The target is the bacterial RNA polymerase-binding transcription factor CarD.

Target sequence: MAKKKYDYSPNDFVVYPAHGVGKIVSIETQEVAGFELEMFVIAFEKDKMTLKVPTNKAEEVGMRSLASADVVADCMKTLKGKAKVKKAMWSRRAQEYEQKINSGDLIAIAEVVRDLHRADDQREQSYSERQLYEAALERLTREFAAVGNGNETDAGNEITDTLQSRASAA

Starting binder sequence: MKKSNKENKKFAKKLVKFLIKAYKKGKLKDDIDLQIFGLALEVVKEANKNGIELKVKGDTIIMRDKDDPDEKDAIYIPKKFYRQ

Co-folded model of the target and the binder:
Amino acid sequence: MAKKKYDYSPNDFVVYPAHGVGKIVSIETQEVAGFELEMFVIAFEKDKMTLKVPTNKAEEVGMRSLASADVVADCMKTLKGKAKVKKAMWSRRAQEYEQKINSGDLIAIAEVVRDLHRADDQREQSYSERQLYEAALERLTREFAAVGNGNETDAGNEITDTLQSRASAA
Amino acid sequence: MKKSNKENKKFAKKLVKFLIKAYKKGKLKDDIDLQIFGLALEVVKEANKNGIELKVKGDTIIMRDKDDPDEKDAIYIPKKFYRQ
């Protein structure tokens, strides 16, 4: 215990880039071929998934604590901005969106939500575009909720209200 | 019928071959990444034996039991082990 220095403890919320917000359940040791391998055990509740990652690999994989309130505020500013949709082919744009969604960078994820959001009076999204938008929105909503009061509905409403109040609603 | 079941088995076979090669070279004792890969190989072998579905997402292998699809286990695998 005293000789282990972890940035994370059981019950901490963390963000794993490819999977989003999870919670440290435990730190466990597993023996492999006579060697002890120490692992964070991370639960992703909504995905009903438990991930094991070696404690000495957490930084390398880009795992982090929840965003600060300042970063959340910066995300809200990003959402208010005008959508910036490139003219590249959908397949290239989709690849860039997917990279941002799985980056662990909350500002980058907010940009995807901003750029893919469609107001009620705009052209309907394709299936693949809707899937990316919903994935990005889910990432943002889950982390906003975890930073705040834990209520995903309140966080989702705040994000949606912000998107509806921006220039595209004019 | 099955979208990616053959791809999962193909991926698992590639992992098994790669790990056996590393084991024969004695690298498991000297490299923590190879130890993690060895653990993942044991998981993949057990999954194939018991019909557990495997899916790769980013740097993780996700395992889903066909008899209990509501619970998934996942393990970190360094990207260098499955891009070759």

All structures here are generated by a model, and all effects on binding are predicted from them rather than measured.

## Candidate 1: positions 29 and 72

What does Lys29→Gln + Lys72→Met do to the starting binder? Lys29 is a loop residue with no steady contact with CarD. Lys72, in the third strand, pairs backbone to backbone with the target's Lys48 and Thr50, rests against its Met49 and hydrogen-bonds to the backbone of its Asp47.

Predicted affinity is about the same, so the starting design remains the running best. Gln29 makes no lasting contact either. Met72 loses the bond to Asp47 but keeps the pairing and packing, which suggests that these matter more here than the lysine's charge.

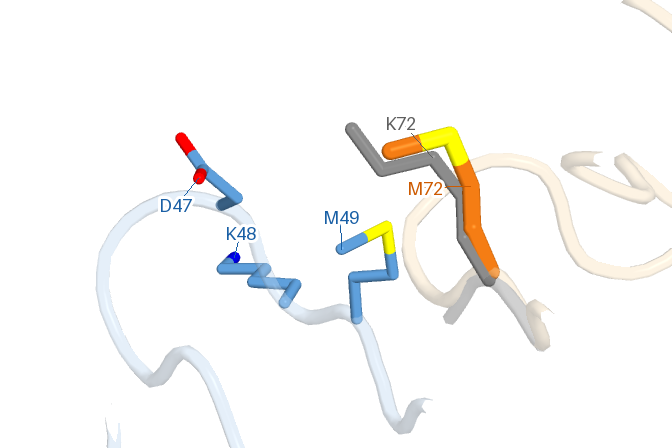
Lys72→Met beside CarD's Asp47, Lys48 and Met49, with the old side chain in gray, the new one in orange and target residues in blue. Throughout, dashed lines are the polar contacts of just the one model drawn; the text goes by what most predictions agree on, which may be fewer bonds.

## Candidate 2: positions 32 and 71

How does the binder fare with Ile32→Thr + Glu71→Lys? Ile32, in the second helix, packs against CarD's Lys57, while the loop residue Glu71 only grazes CarD's Lys48.

The pair is predicted to stabilize the complex greatly, and this becomes the running best. Thr32 lies against the target's Pro54, Asn56 and Lys57 and hydrogen-bonds to Asn56, whereas Lys71 still just brushes Lys48. Threonine is branched like isoleucine but offers a hydroxyl, a plausible fit for this partly polar patch, though the mutations are not tested separately.

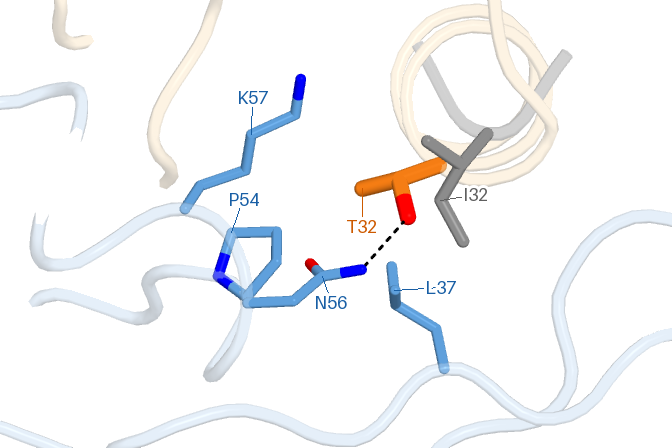
Ile32→Thr near the target's Leu37, Pro54, Asn56 and Lys57.

## Candidate 3: position 75

Does Ile75→Met make a difference? This third-strand isoleucine has only glancing contact with CarD's Leu51 and Lys52.

The mutation is expected to leave affinity essentially unchanged and is not kept. Methionine touches the same residues just as lightly, so the target probably has little means of telling these hydrophobic side chains apart.

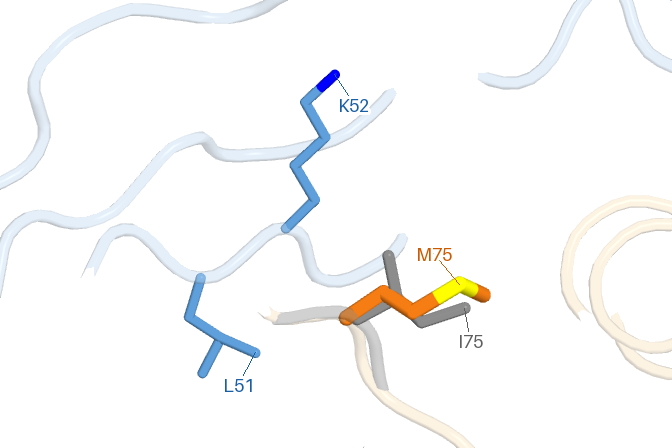
Ile75→Met alongside the target's Leu51 and Lys52.

## Candidate 4: position 18

What follows from Phe18→Leu? Phe18 sits in the binder's first helix and has no consistent contact with CarD.

Predicted affinity rises, and Leu18 joins the running best. Leucine does not engage the target either, so the contacts offer no explanation. An effect on the packing of the binder's own fold is one possibility.

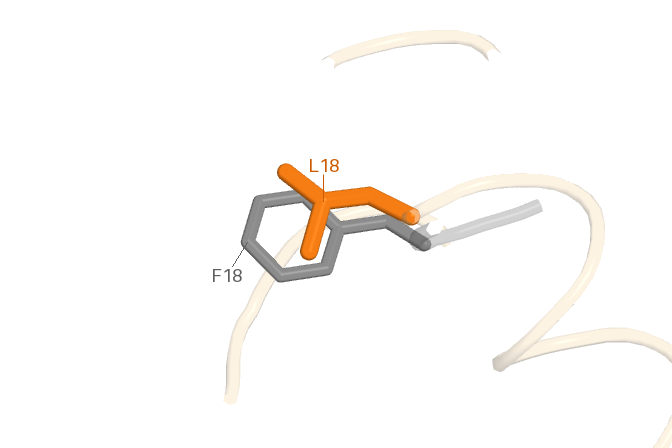
Phe18→Leu, with no target residue near enough to be drawn.

## Candidate 5: position 35

What happens with Gln35→Leu in the second helix? The glutamine packs against CarD's Phe35 and Leu37 and hydrogen-bonds to the backbone of its Glu36.

This mutation is predicted to destabilize the complex, so Gln35 stays. Leucine nestles against the target's Val32, Phe35 and Leu37, and the binder's Leu39 picks up contact with the target's Gln30. But a leucine side chain cannot hydrogen-bond, and in this design the added packing apparently fails to repay that loss.

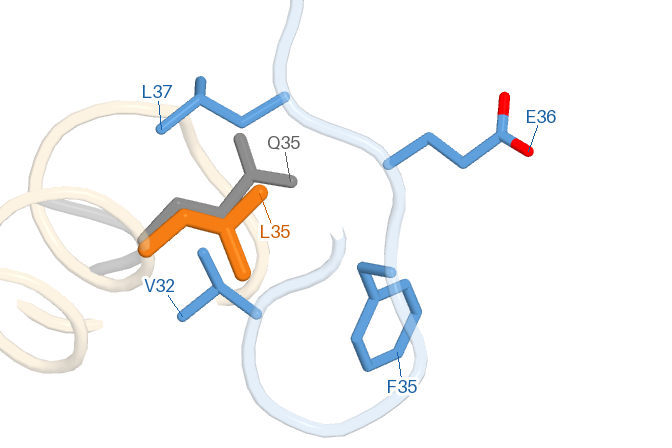
Gln35→Leu among the target's Val32, Phe35, Glu36 and Leu37.

## Candidate 6: positions 70, 72 and 76

What is the effect of Asp70→Gly + Lys72→Pro + Tyr76→Val? The loop residue Asp70 forms a salt bridge with CarD's Lys48, and Lys72 pairs with the target strand there. Tyr76, further along the binder's third strand, pairs with the backbone of CarD's Lys52 and lies across its Val53, Pro54, Lys57 and Val61.

Predicted affinity falls sharply, and all three mutations are dropped. Gly70 cannot form the salt bridge. Pro72, which has no backbone NH, holds on to Thr50 and Met49 but loses the bonds to Asp47 and Lys48. Val76 reaches only Val53 and no longer pairs with Lys52.

Elsewhere, the binder's Gln35 gains contact with the target's Val32, while the binder's Asp33 comes close to the like-charged Glu60 of CarD. The combined damage along the strand is the likely cause, but no single mutation can be blamed.

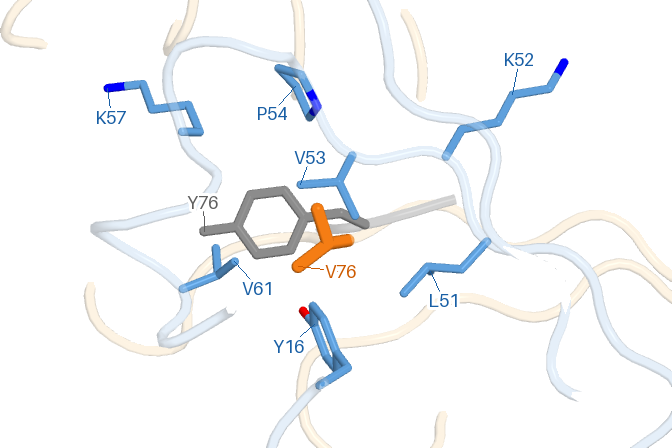
Tyr76→Val with the target's Leu51, Lys52, Val53, Pro54, Lys57 and Val61 among the surrounding residues.

## Candidate 7: positions 35 and 73

How does Gln35→Leu + Asp73→Gln compare with the running best? Gln35 has its packing and its bond to the backbone of CarD's Glu36, while Asp73, in the third strand, merely skims CarD's Thr50.

Together they are expected to reduce affinity, and neither is kept. Leu35 again trades the hydrogen bond for hydrophobic contact, and Gln73 stays at the fringe of Thr50. The binder's Leu39 gains packing on the target's Gln30, and the binder's Thr60 on the target's Tyr16 and Leu51. Since Leu35 alone is also unfavorable, this candidate says little about Gln73.

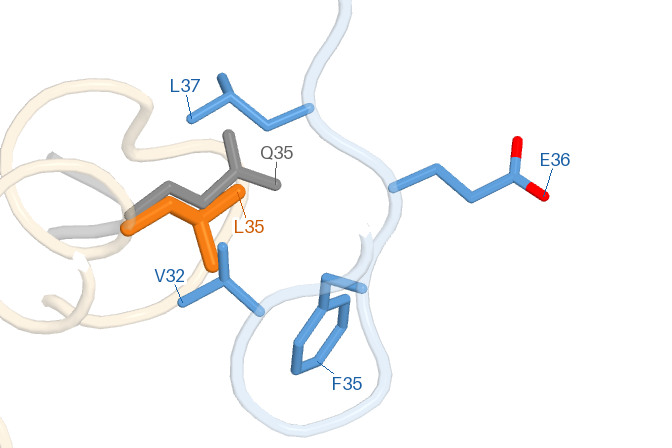
Gln35→Leu facing the target's Val32, Phe35, Glu36 and Leu37.

## Candidate 8: positions 32, 33 and 73

Where does Thr32→Asp + Asp33→Gln + Asp73→Asn lead? Thr32 packs on CarD's Pro54, Asn56 and Lys57 and bonds to Asn56. Its helix neighbor Asp33 forms a salt bridge with that same lysine, and Asp73 lightly touches CarD's Thr50.

The set is predicted to destabilize the complex severely and is discarded. Asp32 hardly reaches Asn56 and Lys57, Gln33 has no steady partner, and Asn73 still only skims Thr50. The binder also loses the salt bridge from its Asp30 to the target's Lys57, and the bond from its Gln35 to the target's Glu36.

There are gains: the binder's own Lys57 bonds to the backbone of CarD's Ala18, and the binder's Thr60 packs on CarD's Tyr16 and Leu51. These seem too little to offset the loosened hold around the target's Lys57, although each mutation's share is unknown.

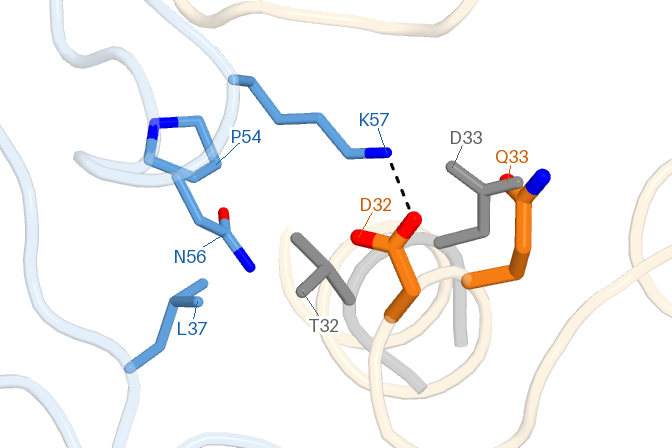
Thr32→Asp + Asp33→Gln near the target's Leu37, Pro54, Asn56 and Lys57.

## Candidate 9: position 68

Does Asp68→Asn matter? It removes a negative charge from a binder loop at a position with no regular target contact.

Predicted affinity falls, so Asp68 is retained. Asn68 also stays clear of CarD, and the only new contact is between the binder's Ile75 and the target's Met39. The contacts do not account for the decline.

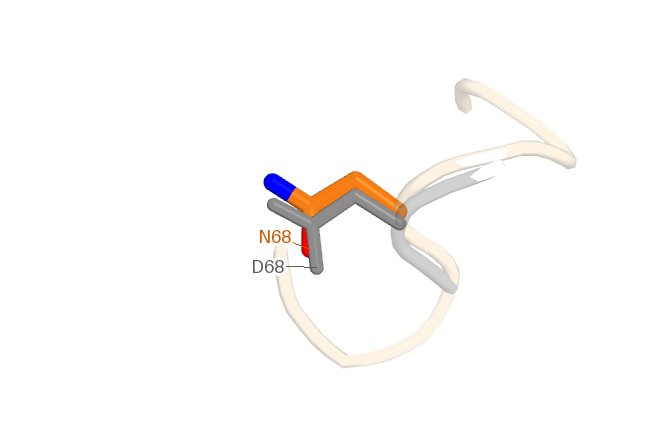
Asp68→Asn, with no target residue within drawing range.

## Candidate 10: position 73

What does Asp73→Gln do on its own? The aspartate makes only marginal contact with CarD's Thr50.

The change is expected to reduce affinity and is set aside. Gln73 is just as marginal, and the binder's Thr60 gains packing on the target's Tyr16 and Leu51. Nothing in these contacts explains the result.

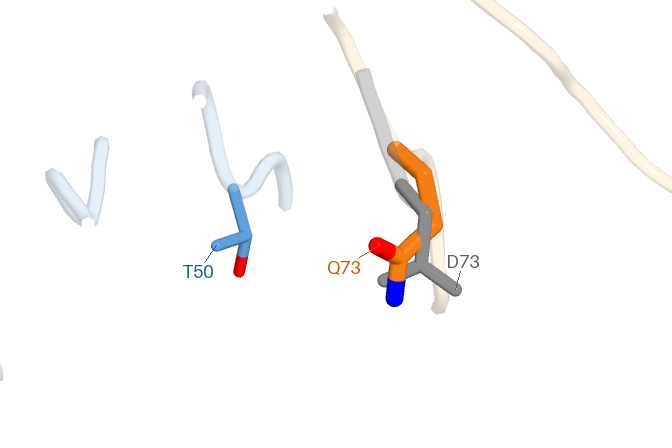
Asp73→Gln next to the target's Thr50.

## Candidate 11: positions 60, 63 and 80

What comes of Thr60→Ser + Met63→Gln + Lys80→Arg? Thr60, in the binder's second strand, both packs against and hydrogen-bonds to CarD's His19. Met63 in that strand and Lys80 in a loop have no persistent target contacts.

The trio is predicted to stabilize the complex, and all three enter the running best. Ser60 keeps the bond to His19 without the packing, and Gln63 stays out of the interface. Arg80 forms a salt bridge with CarD's Glu60, though it also approaches the positive Lys57 of the target. That bridge is an appealing explanation, but this candidate cannot apportion the gain.

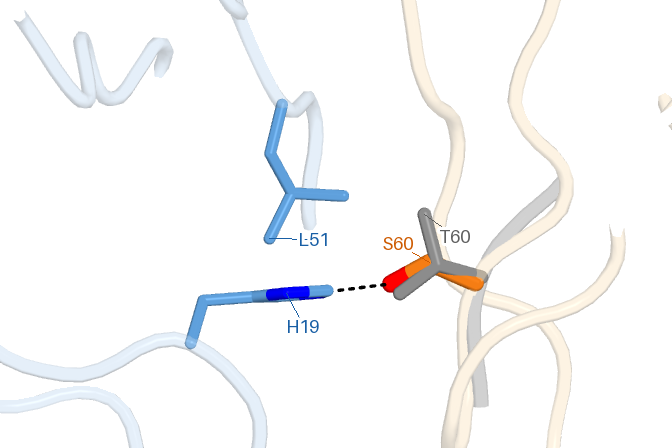
Thr60→Ser by the target's His19 and Leu51.

## Candidate 12: position 31

How does the complex respond to Asp31→Glu? Asp31 belongs to the binder's second helix and has no steady partner on CarD.

There is no appreciable shift in predicted affinity, and Asp31 stays. The longer glutamate carries the same charge and just reaches the target's Phe35, probably too faint a touch to matter.

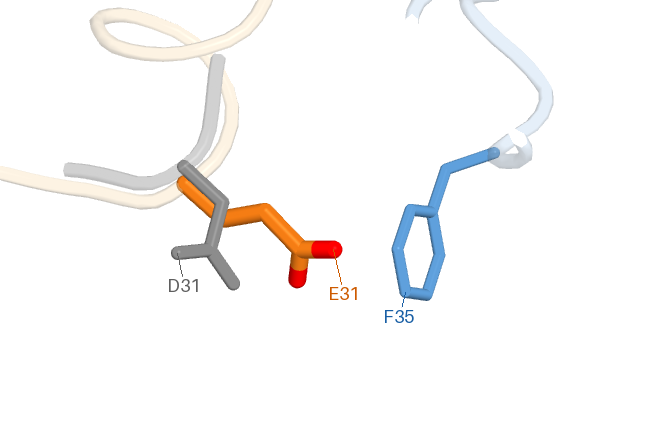
Asp31→Glu near the target's Phe35.

## Candidate 13: positions 35 and 73

What does Gln35→Leu + Asp73→Gln do in the current running best? Gln35 now hydrogen-bonds to the backbone of CarD's Val32 and Phe35 and packs on its Val32 and Leu37. Asp73 still grazes CarD's Thr50.

This time the pair is predicted to leave stability about where it is, and it is not adopted. Leu35 packs on Phe35 and Leu37 without the hydrogen bonds, and Gln73 remains peripheral. The contacts do not show why the earlier penalty disappears, but its absence suggests that these mutations' effects depend on the rest of the binder.

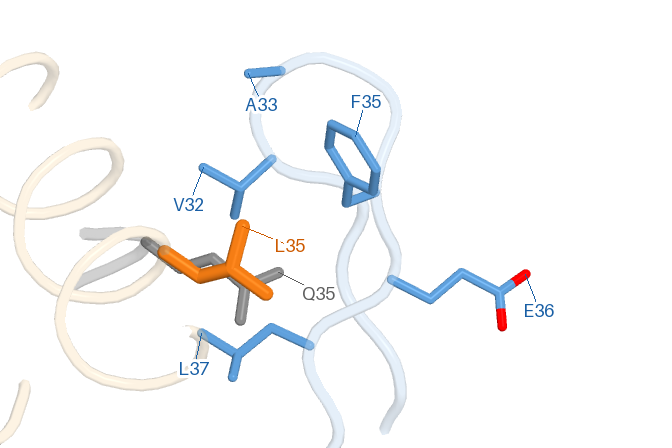
Gln35→Leu with the target's Val32, Ala33, Phe35, Glu36 and Leu37.

## Candidate 14: positions 38 and 73

What about Gly38→Val + Asp73→Gln? Gly38, in the second helix, makes no steady target contact, and Asp73 only brushes CarD's Thr50.

Predicted affinity holds roughly level, leaving the running best as it is. Val38 packs against the target's Val32, Gln73 barely meets Thr50, and the binder's Tyr76 gains a hydrogen bond to the target's Glu60. The new contacts may be worth little, or Gln73 may cancel their benefit.

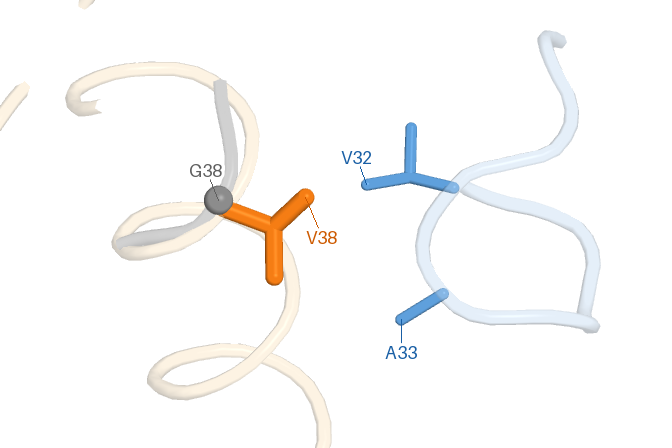
Gly38→Val beside the target's Val32 and Ala33.

## Candidate 15: position 80

What is the result of Arg80→Gln? This loop arginine forms a salt bridge with CarD's Glu60 while lying near the like-charged Lys57 of the target.

The mutation is expected to reduce affinity, so Arg80 remains. Gln80 has no lasting contact with CarD. Both the attraction and the repulsion are gone, and the net loss suggests that the salt bridge outweighs the nearby positive charge.

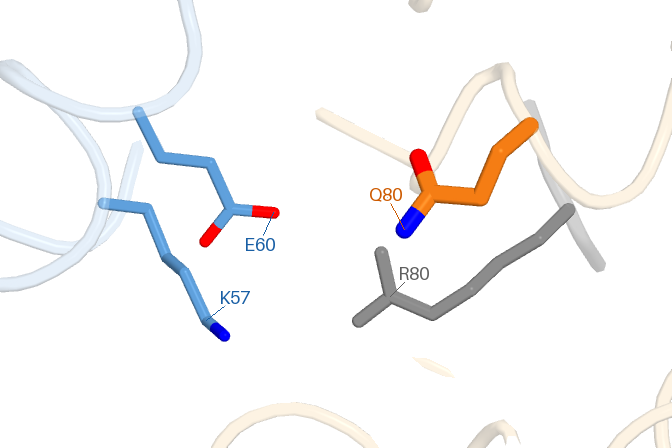
Arg80→Gln near the target's Lys57 and Glu60.

## The final design

The best design overall is candidate 11, which carries Phe18→Leu + Ile32→Thr + Thr60→Ser + Met63→Gln + Glu71→Lys + Lys80→Arg. Its predicted affinity is far above that of the starting binder, and its interface is modelled with confidence.

Final binder sequence: MKKSNKENKKFAKKLVKLLIKAYKKGKLKDDTDLQIFGLALEVVKEANKNGIELKVKGDSIIQRDKDDPDKKDAIYIPKRFYRQ

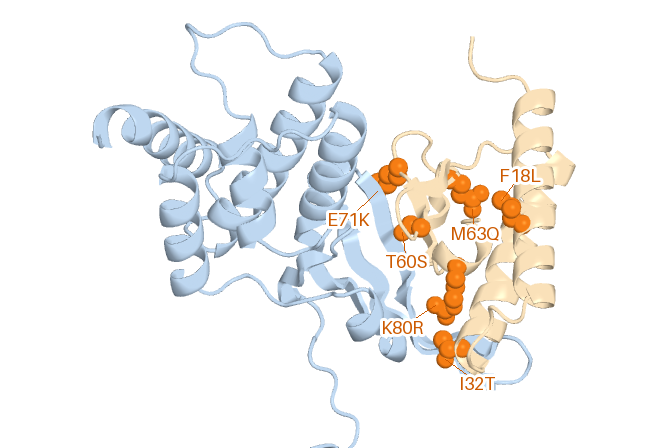
The whole final complex, with CarD in pale blue, the binder in pale orange and the side chains that differ from the start as orange spheres.

## What CarD wants from a binder

The predictions favor a binder strand that pairs with CarD's Lys48, Thr50 and Lys52 through binder positions 72, 74 and 76. Position 72 appears to accept lysine or methionine. Ala74 and Ile62 supply hydrophobic packing on the target's Met49, and the broad ring of Tyr76 covers its Val53, Pro54, Lys57 and Val61. Proline at 72, valine at 76 and glycine at 70 are strongly disfavored in combination.

Around CarD's Asn56 and Lys57, the favored arrangement is a small hydroxyl-bearing residue at binder position 32, aspartates at 30 and 33 for salt bridges, and hydrophobic Ile36 for packing. Avoid shifting the negative charge from 33 to 32. Arginine is preferred to glutamine at 80, opposite the target's Glu60. Serine or threonine at binder position 60 bonds to the target's His19, while the binder's Asp59 bonds to the target's Tyr16.

At binder position 35, the predictions lean toward glutamine, which can both pack and bond to the target backbone; designs with leucine there do no better and sometimes worse. They also favor keeping Leu18, Asp68 and, depending on the surrounding design, Asp73, for reasons that the interface contacts do not reveal.